Mutating a minibinder against a Lokiarchaeota HEPN domain protein

The surface that this binder covered was formed by two helical stretches of its target, a HEPN domain-containing protein from a Candidatus Lokiarchaeota archaeon. Aromatic side chains lay there among charged and small polar ones. Every structure and outcome described here was computed, and none was measured.

Target sequence: MPSKEEITELAYRRYKSGESYEKSIWYLAYYTLKINKNIKNGGSIQPLETDNLILLLNDNINGSLLEPDEEEIRDLAENIYYEHPEKSKLHWFIAEKLLLLKEIEDILHSNQRV

Starting sequence of the 77-residue minibinder: SNEAKVRRNREIAKRRGGKSSEELARQYGLSEEEEDLVFLAFLAMQAGLSDAQFDRRALRLLVADRAERAARRRRNQ

In silico complex, binder last:
Amino acid sequence: MPSKEEITELAYRRYKSGESYEKSIWYLAYYTLKINKNIKNGGSIQPLETDNLILLLNDNINGSLLEPDEEEIRDLAENIYYEHPEKSKLHWFIAEKLLLLKEIEDILHSNQRV
Amino acid sequence: SNEAKVRRNREIAKRRGGKSSEELARQYGLSEEEEDLVFLAFLAMQAGLSDAQFDRRALRLLVADRAERAARRRRNQ
């Protein structure tokens, strides 16, 4: 599970990259949906524990994570945009999702290569 | 000093009153570097970091950001 310090640092680096607000919202939607599509029943990521992460992964994964389609991303991004998230929260959540997704990918590859 | 700058902008961030880091920068006449420190303080408040944890991280990132800008200038000359 990513630490709050790691999330803070990645969020700051994304802020410094100069990515537009709208593009940042798109990435938040993308990473959120990608995680949800690869967890059983679209489960919450908040109760994820390292010991149980394999049990939370979708049984259909064939060595790479499932991708959300563009229409799903667009729909969620529009919903997020209407909430008018403050930039520091936006980048913090993107960083959280990205680091969690990286943990999922690492575990998936480790188990598949055993 | 760098420590004084970090502390001052942390305190500005704590008194934000619903304003963005850009709005605070205009209000207080902050440089780009100071605005970045305010933004980092917003992130630290989101993460629940103590003032000491923030100050250590802010000092490290301040130095790193300055080094990166200097490196870019050398590549572009």

The target's side of the interface ran from Lys4 to Lys16 and from Glu86, in a loop, to Phe93. The binder met it mainly with its third and fourth helices. Each variant was made from the best design so far, called the baseline, and compared with it.

For Ala64→Glu, the prediction was an improvement. Ala64, in the binder's fourth helix, had no lasting contact with the target, whereas glutamate formed a salt bridge with target Arg13. Elsewhere, binder Ala47 settled against target Trp92, and binder Arg60 drew near the similarly charged Arg13. A longer side chain may have helped, though not necessarily through its charge. This variant became the baseline.

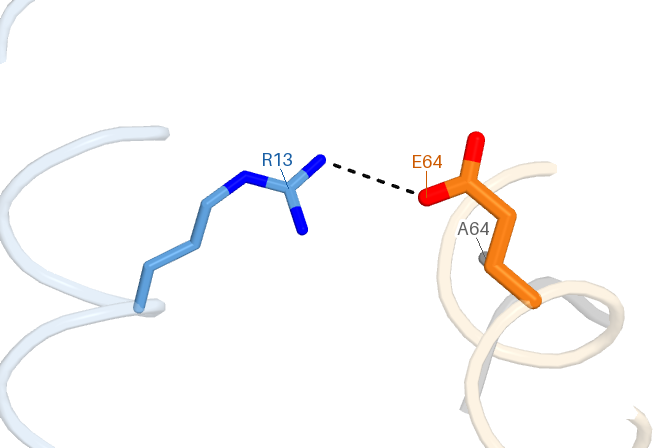
Ala64→Glu beside target Arg13, with the old side chain gray, the new one orange and the target in blue. These views use one predicted model apiece and draw its polar contacts as dashes; a bond that most other predictions lack is treated as absent in the text.

By the model's reckoning, the Arg16→His variant was a weaker binder than the baseline. From a binder loop, Arg16 had rested against target Glu86 and formed a salt bridge with it. Histidine, shorter and mostly uncharged, held no contact. That loss probably outweighed new packing between binder Leu43 and target Thr8. Arginine stayed.

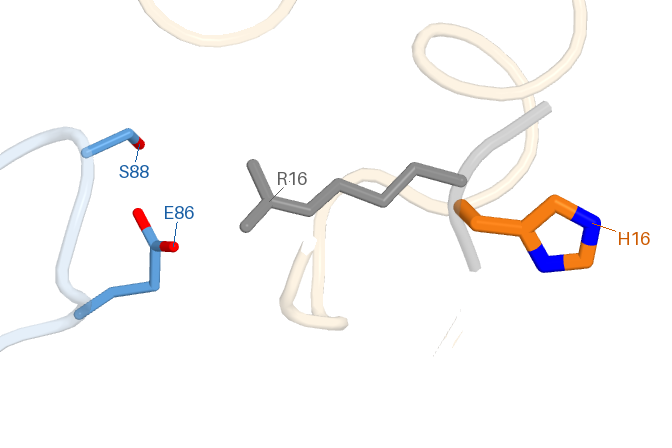
Arg16→His with target Glu86 and Ser88.

When the binder carried Ala44→Ile/Gln46→Ser, its predicted affinity fell sharply. In the third helix, Ala44 had grazed target Thr8, while Gln46 lay against target Lys89 and Trp92. The variant could not be placed reliably, so its contacts were unknown. Crowding by isoleucine or lost packing with serine could each have been responsible, and neither mutation was kept.

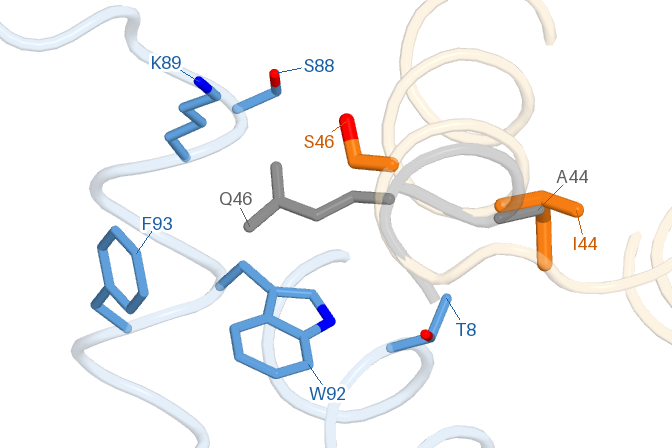
Ala44→Ile/Gln46→Ser with target Thr8, Ser88, Lys89, Trp92 and Phe93.

The computed result for Leu61→Glu was a large setback. Leu61, in the fourth helix, had packed against target Tyr12, and the variant gave no trustworthy binding arrangement. Leucine suits an aromatic neighbor, whereas burying a carboxylate means stripping away its water, a plausible cost here. The baseline stood.

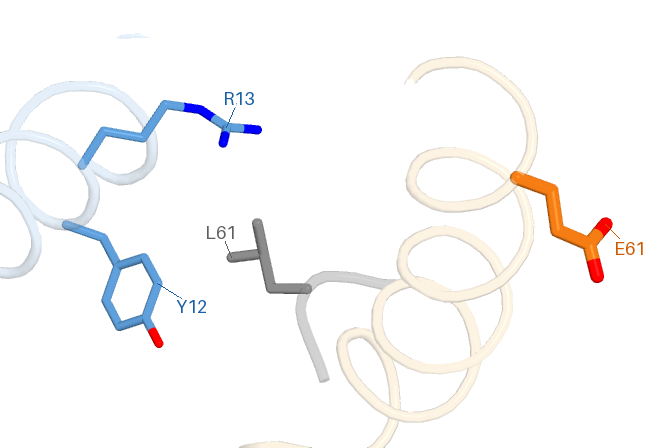
Leu61→Glu laid onto the earlier design's pose, with target Tyr12 and Arg13.

The model rated Arg57→Leu a stronger binder than the baseline. This fourth-helix arginine had leaned on target Glu5, while leucine packed against Thr8 and Glu9. Binder Leu49 also gained contact with target Lys4 and Thr8, and binder Leu61 with target Glu9. Even polar side chains offer nonpolar carbon surfaces, which leucine apparently fitted better. Leu57 joined Glu64 in the baseline.

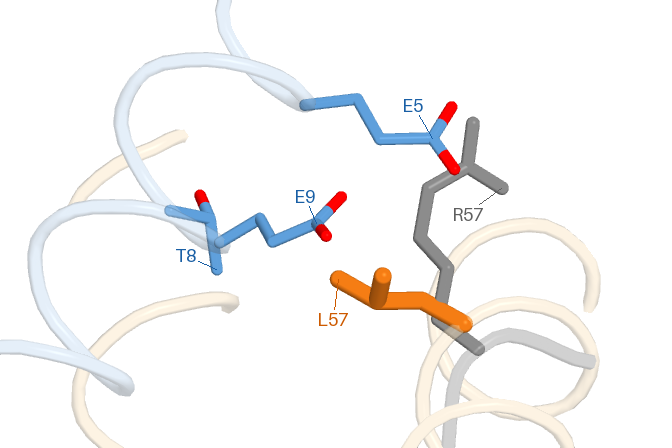
Arg57→Leu with target Glu5, Thr8 and Glu9.

With Phe39→Gln/Phe42→Tyr, predicted affinity dropped steeply. In the third helix, Phe39 had nestled among target Tyr15, Lys87, Ser88 and His91, but glutamine retained only Tyr15. Phe42 had touched target Ser88, a contact that tyrosine did not maintain. Losing the ring at position 39 was a plausible cause, although the pairing left the blame unresolved. Both mutations were discarded.

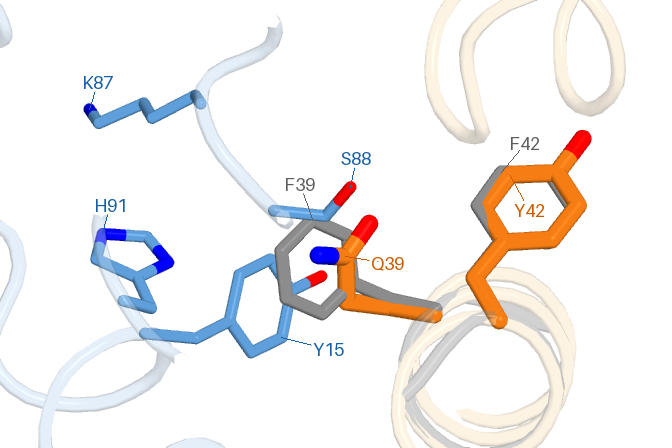
Phe39→Gln/Phe42→Tyr with target Tyr15, Lys87, Ser88 and His91.

For Gln53→Glu, the prediction was a neutral change. Neither side chain at this fourth-helix position engaged the target consistently, which may explain why the added charge mattered little. Binder Leu57 lost its packing against target Glu9 without evident cost. The mutation was not adopted.

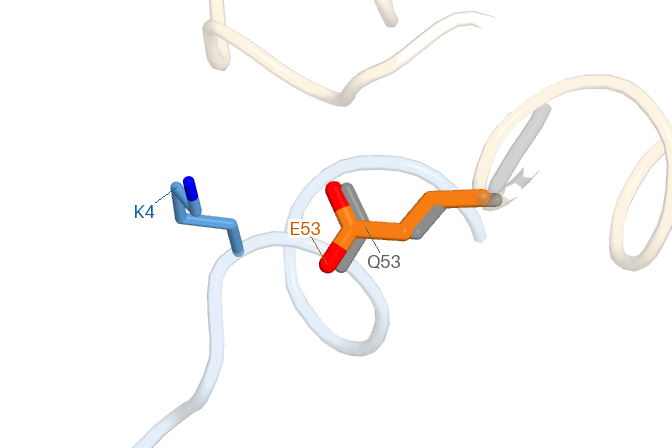
Gln53→Glu with target Lys4.

As modelled, Phe39→Tyr/Glu64→Ile bound about as well as the baseline. Tyrosine still packed against target Tyr15 and Ser88, and it hydrogen-bonded to His91 and the backbone of Lys87 and Ser88. Isoleucine gave up the salt bridge to target Arg13 but removed a negative charge near target Glu9. Binder Phe42 left target Ser88, and binder Arg60 moved away from Arg13. An aromatic replacement at position 39 seemed tolerable, at least in this pairing, but the baseline was unchanged.

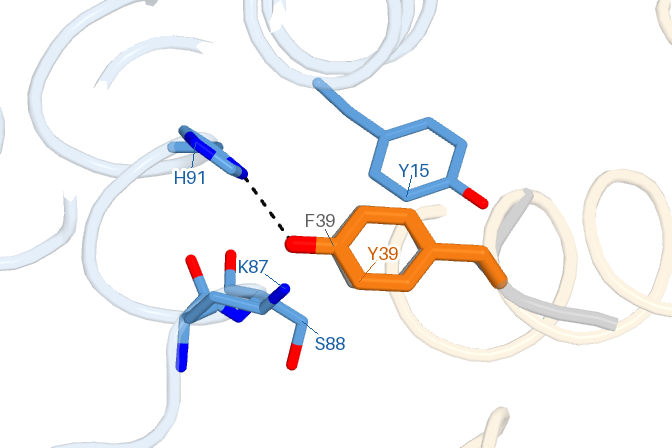
Phe39→Tyr with target Tyr15, Lys87, Ser88 and His91.

When the binder carried Glu64→Ile alone, its predicted affinity held steady. Isoleucine only brushed target Arg13, so the salt bridge appeared dispensable. Glutamate's attraction to Arg13 may have been partly cancelled by repulsion from target Glu9, or either larger residue may have offered something that alanine lacked. Glu64 remained.

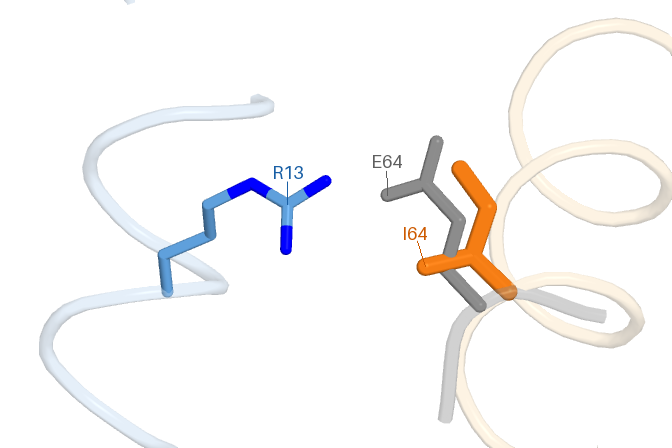
Glu64→Ile with target Arg13.

The computed verdict on Arg16→Ile was a setback. The binder loop lost its salt bridge to target Glu86, and isoleucine found no partner. Packing also lapsed between binder Phe42 and target Ser88, and between binder Leu61 and target Glu9. Together with the histidine result, this suggested a need for a long, positively charged side chain, and Arg16 was retained.

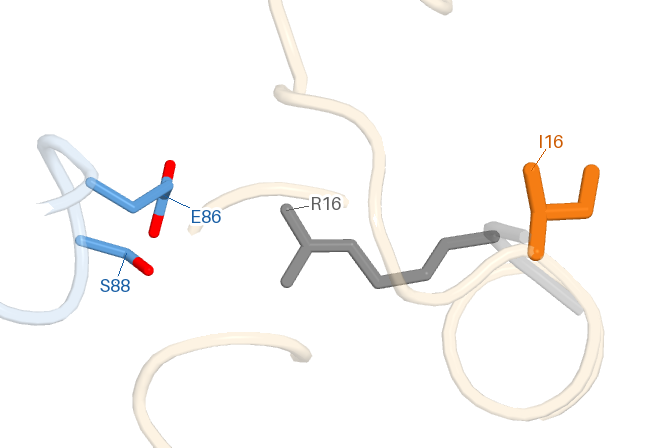
Arg16→Ile with target Glu86 and Ser88.

By the model's reckoning, Leu43→Ala bound more weakly than the baseline. From the third helix, Leu43 had spanned both target stretches, touching Ala11 and Tyr12 on one and Ser88 and Trp92 on the other. Alanine merely skimmed Thr8, Ala11, Ser88 and Trp92. It probably left a hollow that new contact between binder Phe39 and target Tyr12 could not make up for. Leucine stayed.

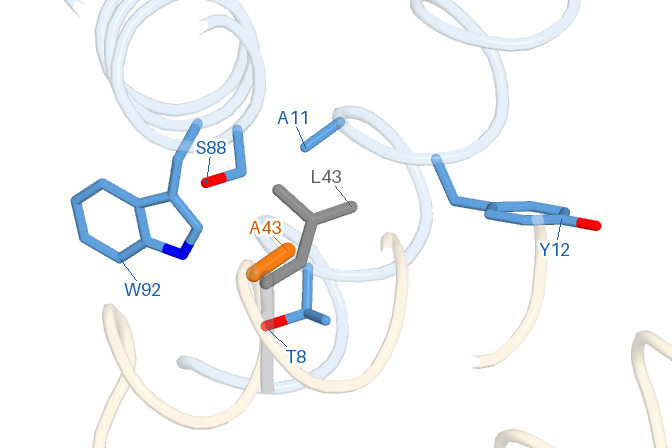
Leu43→Ala with target Thr8, Ala11, Tyr12, Ser88 and Trp92.

With Leu61→Asp, expected affinity fell a long way. Leucine had packed against target Glu9 and Tyr12. Aspartate still touched Tyr12, hydrogen-bonded to it and formed a salt bridge with target Lys16. Among other shifts, binder Gln46 gained a hydrogen bond to the backbone of target Ser88, while binder Leu57 lost target Thr8. As with glutamate, placing an acid in a nonpolar contact near Glu9 probably cost more than any new polar bonds repaid. The mutation was dropped.

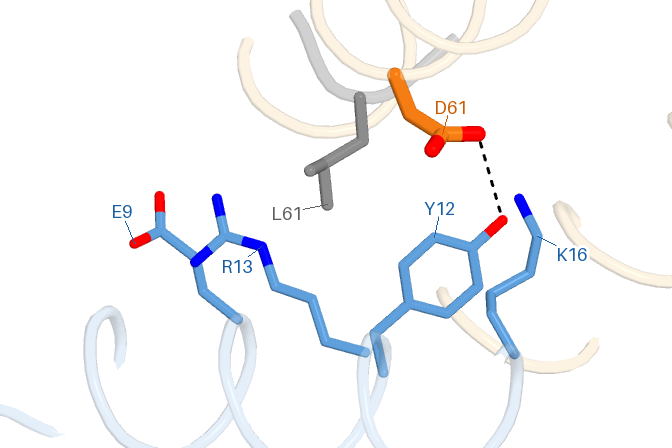
Leu61→Asp with target Glu9, Tyr12, Arg13 and Lys16.

For Glu22→Asp/Glu34→Gln, the prediction was essentially no change. These positions, in the binder's second and third helices respectively, had no persistent target contact before or after mutation, so there was presumably little at the interface to disturb. Neither was carried forward.

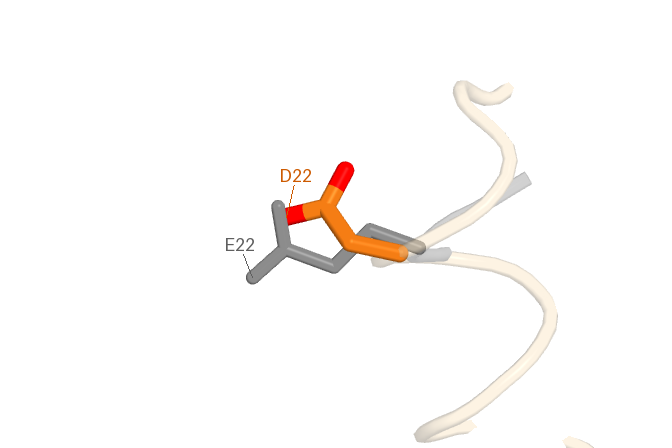
Glu22→Asp, with no target residue close enough to be drawn.

The model judged Asp65→Glu about as good a binder as the baseline. Both acids, on the fourth helix, packed against target Tyr12, hydrogen-bonded to it and formed a salt bridge with target Lys16. Binder Glu64 no longer sat close to target Glu9. The site seemed to accommodate the extra methylene group, and the baseline kept Asp65.

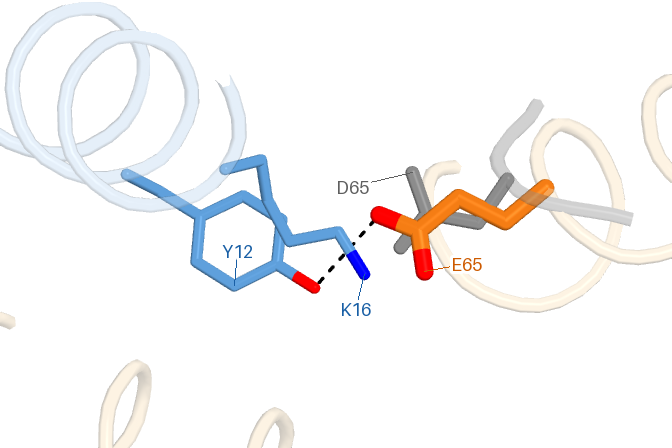
Asp65→Glu with target Tyr12 and Lys16.

When the binder carried Glu35→Trp, its predicted affinity fell drastically. Glutamate and tryptophan alike made only glancing contact with target Tyr15 from the third helix, so the contacts did not explain the loss. The mutation was rejected.

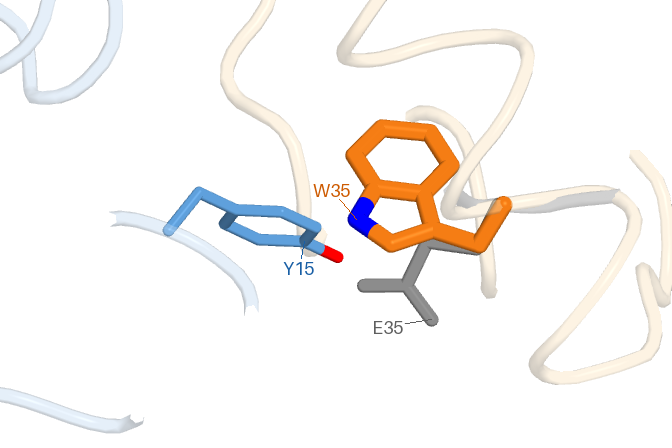
Glu35→Trp with target Tyr15.

The computed result for Asn9→Met/Ala47→Gly was an improvement. Position 9, in the binder's first helix, had no regular target contact with either side chain. In the third helix, Ala47 had made a backbone hydrogen bond with target Lys4 and packed against Trp92, whereas glycine only grazed both. These contacts did not account for the gain, and neither mutation could be credited alone. Both entered the baseline.

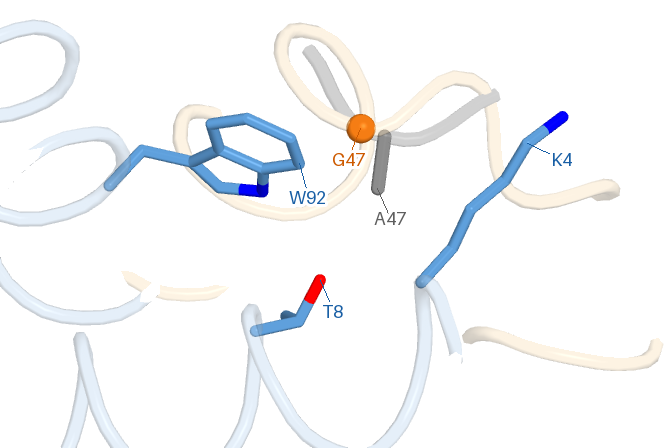
Ala47→Gly with target Lys4, Thr8 and Trp92.

The best design overall therefore carried Asn9→Met/Ala47→Gly/Arg57→Leu/Ala64→Glu. It was predicted to bind far better than the starting design, and its interface was modelled with confidence.

Final sequence: SNEAKVRRMREIAKRRGGKSSEELARQYGLSEEEEDLVFLAFLAMQGGLSDAQFDRLALRLLVEDRAERAARRRRNQ

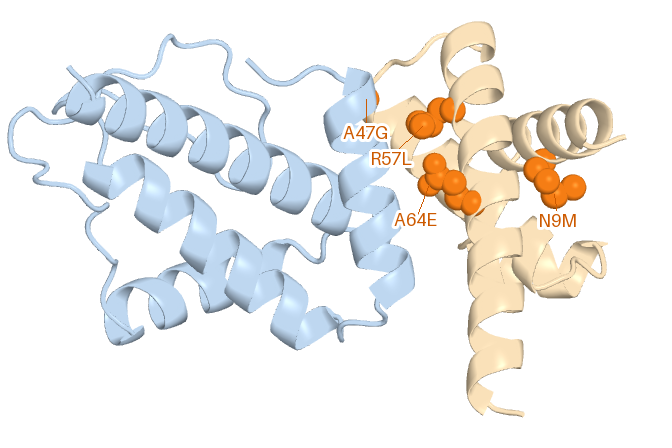
The whole final complex, with the target pale blue, the binder pale orange and the side chains that differ from the start as orange spheres.

Against this target, the predictions favored a nonpolar center: binder Leu43 filling the space between target Tyr12 and Trp92, Leu61 against target Tyr12, and Leu57 over target Thr8 and Glu9. An aromatic ring at binder position 39, beside target Tyr15 and His91, also appeared useful, though that evidence came from paired mutations. Around this center, they favored binder Arg16 opposite target Glu86. Binder Asp36, never varied, and either acid at position 65 paired with target Lys16. Position 64 accepted glutamate or isoleucine, and Met9 and Gly47 were favored as a pair.

The predictions argued against an acid at binder position 61, shrinking Leu43, removing the charge of Arg16 and placing tryptophan at position 35. They also disfavored the pairs Phe39→Gln/Phe42→Tyr and Ala44→Ile/Gln46→Ser. Broadly, they favored keeping the central packing intact over trading it for extra hydrogen bonds or salt bridges.